Target: glucosamine 6-phosphate N-acetyltransferase from Saccharomycetales.

Target sequence: MSGLPDGFYIREIELQDYEGVKLTLKNLTVVEPLTKQSFENVVTFWKTQLVRNTIKTYNVYVIVHLDNEGREDGIAAVGTLFLEQKLIHGGGLVGHIEDISVSENYQGKSLGKHLIAHLSNVGRDAGCYKVILDCAEKNIGFYEKCGYKRAAIEMDKRF

Starting binder sequence: GRPVTEYERRNAREMRRRLLRDTGYRDVEVELDEERILTVTFRDRRRHGRLSPGERDRLRRKLLREVARAMNAVGPAFIRRIEVVLE

This is the structural model for those sequences.
């Protein structure tokens, strides 16, 4: 896989990203009004959460676009890797990829594939014995191109 | 973290070559640590010493774009964070 297209850079989410992340997440269609305060509370919470007292539980990344002066002028994608501490597999770790979204303004540049690869590597580097995700059937082909394979079916119960 | 691999070291050397070519600096250091923090140091003490804090910030941002371009060009690698240092 080639690197990111020119002008794109991947980094952890920051408090300044509220407007761009809110816009990018609209692709999930279940985003209720997200206030700046609520966003900041969540991002601050993420920064303090550790598994095994040393490893970040929440690894939330954005792909940003840089203008010719190096200024960030857009959030192009967002995604989460969450670490689950298990008893099974010798007290192993499982990474969960969640809430992947690519901005409508930046489609067609393989940004989703790059972000999935990055988050998968974060999980591997943290010592996870696997990384898992759930997706709609229409997206199976996309995740297979990212090196994932079908393993199980998600079941939910709404309240 | 995990030890830096020979592939990653080769990528860092290639990034250094590209940055020397593309930025006009004569002294660039590219280091990747075991936490996958990439530190790129651009050395030109005379030039950098003449800069105001605002000018240093602008230069750092422009160099970040060049580092990102070089990183994207050398192929797939996991980098947790990029730090640009002016010396």
């Amino acid at each position: 896989m080639s690197g990111l297209p020119d002008g794109f850079y991947i980094r952890e989410i920051e408090l300044q990203d509220y407007e761009g992340v809110k816009l990018t997440l609209k692709n999930l269609t279940v985003v209720e009004p997200l206030t700046k305060q609520s966003f900041e509370n969540v991002v601050t919470f993420w920064k303090t959460q550790l598994v095994r007292n040393t490893i970040k539980t929440y690894n939330v990344y954005v792909i940003v676009h840089l203008d010719n002066e190096g200024r960030e002028d857009g959030i192009a994608a967002v995604g989460t890797l969450f670490l689950e501490q298990k008893l099974i597999h010798g007290g192993g770790l499982v990474g969960h990829i969640e809430d992947i979204s690519v901005s409508e303004n930046y489609q067609g540049k393989s940004l989703g594939k790059h972000l999935i690869a990055h988050l998968s590597n974060v999980g591997r580097d943290a010592g996870c014995y696997k990384v898992i995700l759930d997706c709609a059937e229409k997206n199976i082909g996309f995740y297979e191109k990212c090196g994932y394979k079908r393993a199980a079916i998600e079941m939910d119960k709404r309240f | 973290g995990r030890p830096v691999t020979e592939y990653e070291r080769r990528n860092a050397r290639e990034m250094r070559r590209r940055l020397l070519r593309d930025t006009g600096y004569r002294d660039v250091e590219v280091e990747l640590d075991e936490e996958r923090i990439l530190t790129v140091t651009f050395r030109d003490r005379r030039r950098h010493g003449r800069l105001s804090p605002g000018e240093r910030d602008r230069l750092r941002r422009k160099l970040l774009r060049e580092v990102a371009r070089a990183m994207n060009a050398v192929g797939p690698a996991f980098i947790r964070r990029i730090e640009v240092v002016l010396e």

All structures and outcomes were computed rather than measured, with each mutation judged by how a structure prediction model scored the interface.

## Mutant 1: L64W and P76L

Predicted affinity decreased sharply with L64W and P76L. In the starting binder, L64 on helix 3 lay against target Y9, while loop residue P76 only grazed target M1. The mutant could not be placed reliably on the target. Tryptophan may have been too bulky, although removing the proline could also have loosened the loop. Neither mutation was kept.

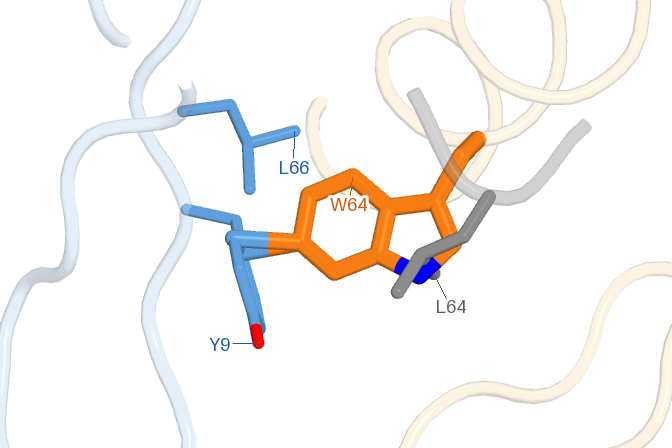
L64W near target Y9 and L66, with the old side chain in gray, the new one in orange and target residues in blue. Only one of the repeated predictions is pictured each time, with dashes for its possible hydrogen bonds; the text follows the consensus of the predictions, so the two can differ.

## Mutant 2: R65L

R65L was predicted to be neutral. On helix 3, R65 had formed a salt bridge with target D6, hydrogen-bonded to the backbone of target L66 and D67, and rested against target L66 through N68. Leucine retained only the packing with target L66 and N68, suggesting that the arginine's polar contacts added little overall. The parent sequence stayed unchanged.

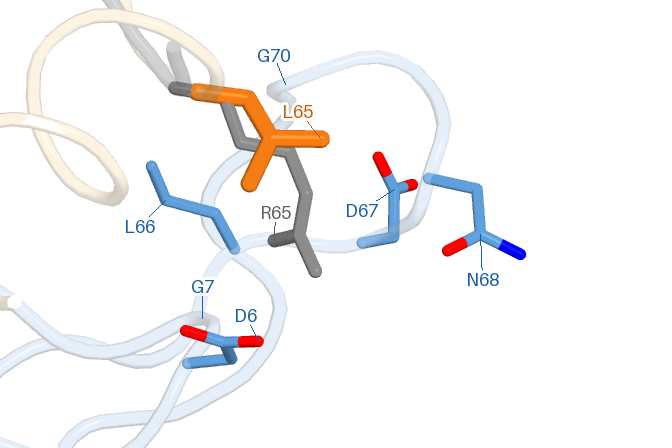
R65L beside target D6, L66, D67 and N68.

## Mutant 3: K62R and R80L

The mutant carrying K62R and R80L ranked far lower than the parent sequence and was dropped. K62 on helix 3 had leaned on target E69, and loop residue R80 had made marginal contact with target N59, Y61 and D125. No dependable pose emerged. Removing a positive charge near an acidic surface may have mattered, but the two effects could not be separated.

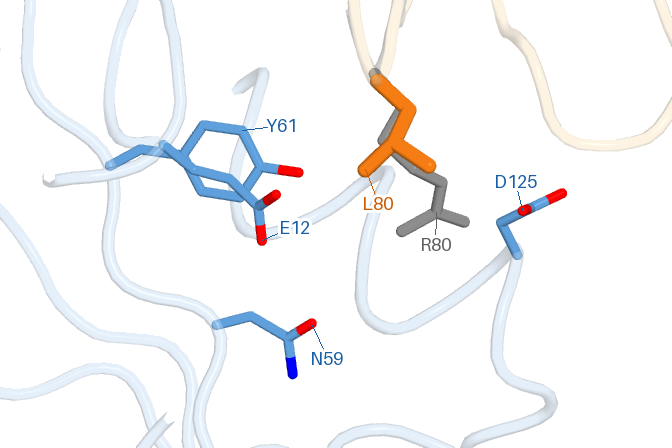
R80L overlaid on the parent pose, with target E12, N59, Y61 and D125.

## Mutant 4: N72M and R80Y

N72M with R80Y was predicted to impair binding severely. N72 on helix 3 had nestled against target G3 and L4 and hydrogen-bonded to the backbone of target L4 and F8, bonds that a methionine side chain cannot reproduce. Their loss was a plausible cause, though the mutant's placement was uncertain and the lightly engaged R80 had also lost its charge. Both mutations were discarded.

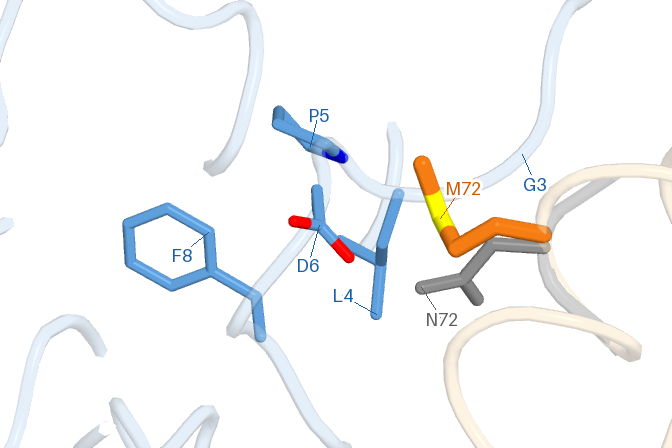
N72M overlaid on the parent pose, near target G3, L4 and F8.

## Mutant 5: L64F and R65S

Together, L64F and R65S were far inferior by the score and were not retained. These helix 3 neighbors had contacted target Y9 and the surface around target D6 and L66, respectively, and the model found no convincing arrangement after their replacement. The aromatic ring may have crowded position 64, or serine may have been too short to pack as arginine and leucine had.

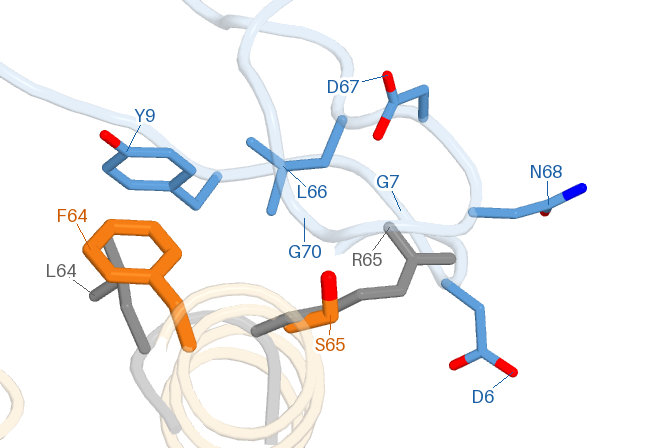
L64F and R65S with target D6, Y9, L66 and N68.

## Mutant 6: A73R and F78Q

Predicted affinity increased with A73R and F78Q, and this mutant became the parent sequence. Loop residue F78 had lain across target helix residues H118, N121, V122 and D125. Glutamine still met target H118 and V122 and added a hydrogen bond to target D125, which may have suited this partly polar patch. Position 73 on helix 3 had no consistent contact before or after.

Elsewhere, binder R80 gained a salt bridge and a backbone hydrogen bond with target E12, while approaching the like-charged target K56. Binder R2 was relieved of its closeness to target R124, L64 lost its packing with target Y9, and R65 lost its salt bridge to target D6. Neither mutation could be credited alone.

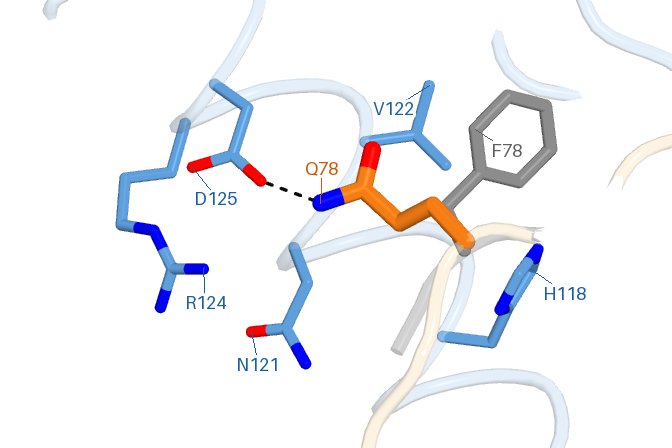
F78Q with target H118, V122 and D125, the earlier binder superimposed on the new pose.

## Mutant 7: R58S and Q78H

R58S and Q78H left predicted affinity essentially unchanged. Serine gave up the salt bridge from R58 on helix 3 to target E69. Histidine preserved the hydrogen bond to target D125 and packed more broadly along the target helix, while binder L64 regained target Y9 and binder R73 paired with target D6. Gains and losses may have canceled, and the parent sequence was retained.

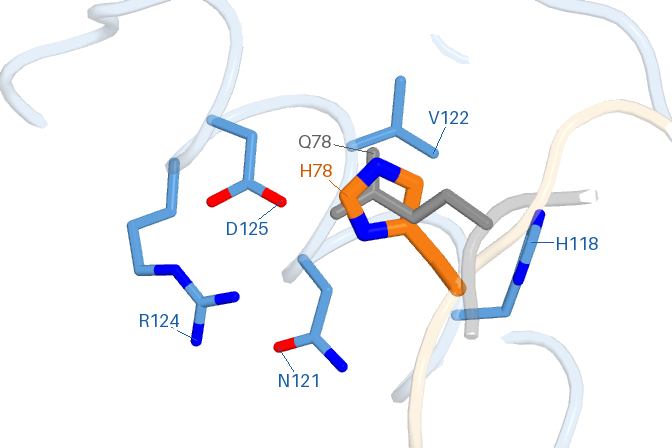
Q78H beside target H118, N121, V122 and D125.

## Mutant 8: R65L and A77D

Combining R65L with A77D was predicted to be beneficial, and both were carried forward. Leucine kept the packing with target L66, N68 and G70 but shed the arginine's hydrogen bonds to the target backbone. Loop residue A77 had only brushed target H118, whereas aspartate formed a salt bridge with target R124. Binder K62 also gained a hydrogen bond to the backbone of target N68, and R73 a salt bridge to target D6. The earlier neutrality of R65L pointed toward A77D, although that comparison came from a different parent sequence.

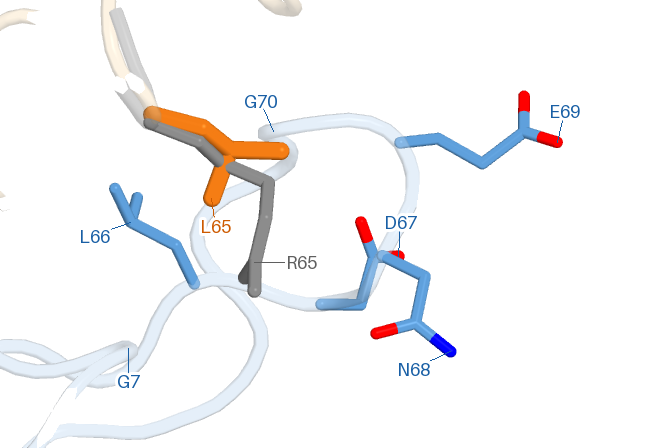
R65L among target L66, D67, N68 and G70.

## Mutant 9: L64D

L64D was predicted to be strongly deleterious and was rejected. In the parent sequence, L64 sat against target Y9 and L66, while the aspartate mutant had no trustworthy pose. Burying a carboxylate against this hydrophobic patch would cost hydration and remove nonpolar packing, which probably explained the drop.

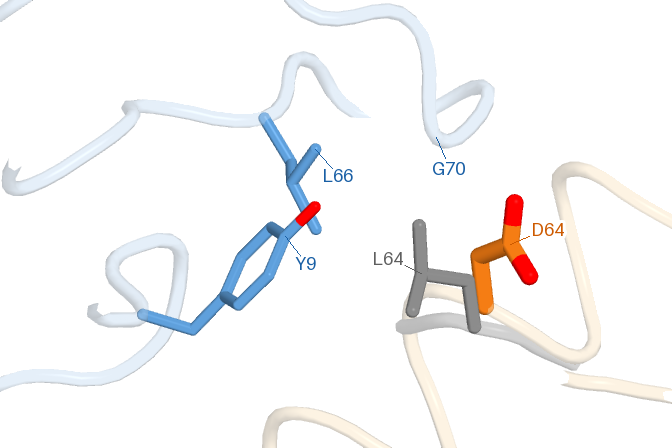
L64D overlaid on the parent pose, with target Y9, L66 and G70.

## Mutant 10: R2H and N72D

With R2H and N72D, the design ranked much lower, so neither was kept. Loop residue R2 had formed a salt bridge with target D125, and N72 had touched target L4 and hydrogen-bonded to the backbone of target F8. The new complex was too uncertain to read. Aspartate lacks asparagine's hydrogen bond donor and histidine is mostly uncharged, so either mutation could have removed a useful interaction.

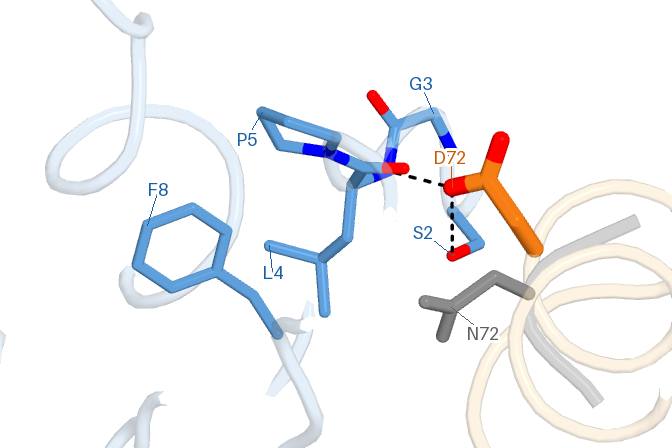
N72D near target G3, L4, P5 and F8.

## Mutant 11: I79L

I79L caused a large decrease in predicted affinity and was set aside. Loop residue I79 had made only faint contact with target I10, Y61 and H118, and leucine still skimmed the last two. These contacts did not explain the size of the effect.

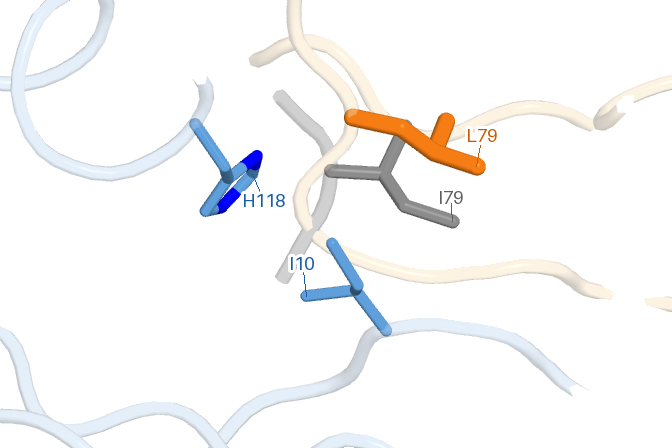
I79L with target I10 and H118.

## Mutant 12: D77L

D77L was predicted to improve binding greatly and entered the parent sequence. Leucine surrendered the salt bridge to target R124 and scarcely reached target H118, so its own contacts did not account for the gain. However, Y7 on binder helix 1 now hydrogen-bonded to target R124 and D125 and packed against the latter. Binder R2 lost its salt bridge to target D125, K62 its packing with target E69, and R80 its backbone hydrogen bond to target E12. The benefit was probably indirect, through a rearrangement that brought Y7 into the interface.

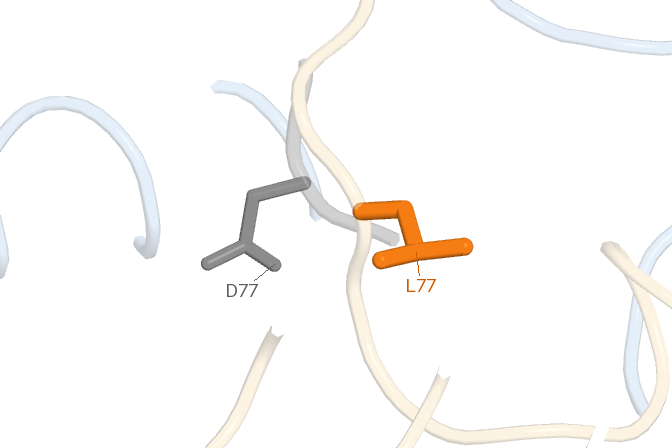
D77L with the earlier binder superimposed on the new pose and no target residue near enough to be drawn.

## Mutant 13: A68G and L77I

A68G plus L77I proved far inferior by the score and was not adopted. A68 on helix 3 had rested on target Y9, whereas glycine made no lasting contact. Isoleucine at 77 remained at the fringe of target H118, but binder Y7 lost its contacts with target R124 and D125. Glycine may have weakened both the packing and the helix, or the β-branched isoleucine may have reshaped the loop.

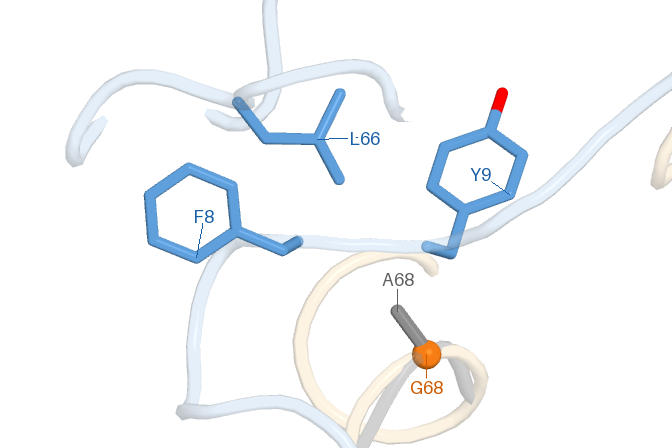
A68G near target F8, Y9 and L66.

## Mutant 14: R61W and L65V

Predicted affinity fell steeply with R61W and L65V, both on helix 3. Tryptophan still lay along target E69, G70 and R71 and removed a like-charge pairing with the last, but lost the hydrogen bond to the backbone of target E69. Valine hardly reached the target residues that L65 had covered, and binder Y7 again disengaged. Either local loss could have contributed, and the parent sequence stood.

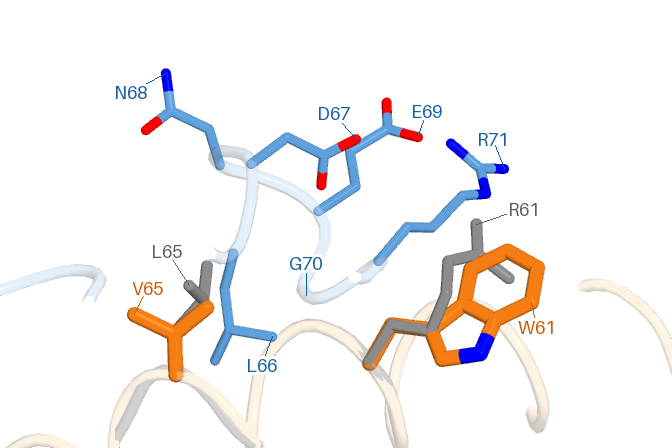
R61W and L65V along target L66 through R71.

## Mutant 15: Q78A and I79V

The pair Q78A and I79V ranked far lower and was discarded. Q78 had packed against target V122 and hydrogen-bonded to target D125. In this parent sequence, I79 lay against target Y9 and R11 and shared a backbone hydrogen bond with target E12. Both smaller residues made only glancing contacts, suggesting that the loop had lost its seating. Binder Y7 lost its contacts, while R2 returned to target D125 and binder E8 came near that same acidic residue.

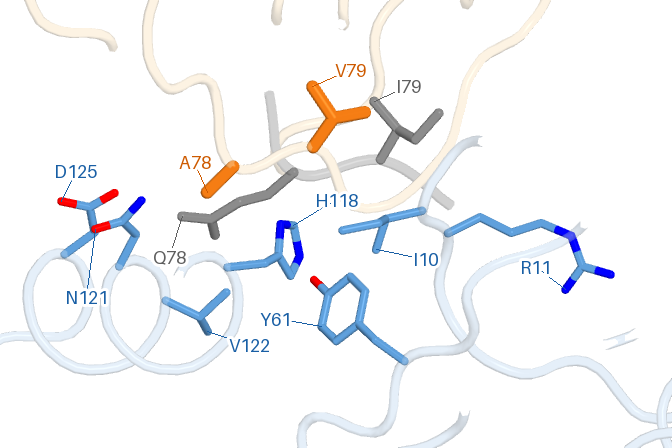
Q78A and I79V with target I10, R11, H118, V122 and D125.

## The resulting design and the target's preferences

The best design was mutant 12, which ranked far higher than the start and had a confidently predicted interface. Its net mutations were R65L, A73R, A77L and F78Q.

Final binder sequence: GRPVTEYERRNAREMRRRLLRDTGYRDVEVELDEERILTVTFRDRRRHGRLSPGERDRLRRKLLLEVARAMNRVGPLQIRRIEVVLE

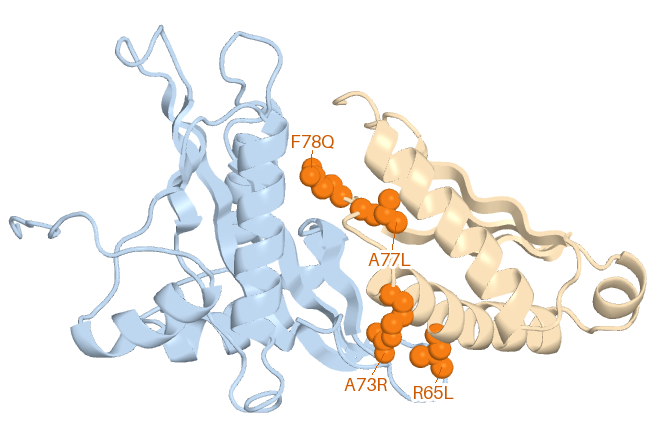
The final complex, with the target in pale blue, the binder in pale orange and side chains that differ from the start as orange spheres.

The predictions favored a nonpolar face on binder helix 3, with L64, L65, A68 and M71 covering the patch around target Y9 and L66, joined by I79 and I82. Polar residues bordered it: N72 bonded to the backbone of target F8, R58, R61 and K62 engaged the loop around target E69, and R69 and R73 paired with target D6. Not every polar contact appeared necessary, since position 65 accepted leucine as readily as arginine.

At the target helix, the predictions favored a residue at binder position 78 that could both pack and hydrogen-bond to target D125, such as glutamine or histidine, along with binder Y7 reaching target R124 and D125. Leucine was preferred to aspartate at 77 despite the lost salt bridge, and isoleucine to leucine at 79.

The clearest mutations to avoid were L64D and I79L, each tested alone. The predictions also disfavored mutants with aromatics at 61 or 64, shorter side chains at 65, 68, 78 or 79, or replacements of N72 or R80, although that evidence came only from paired mutations.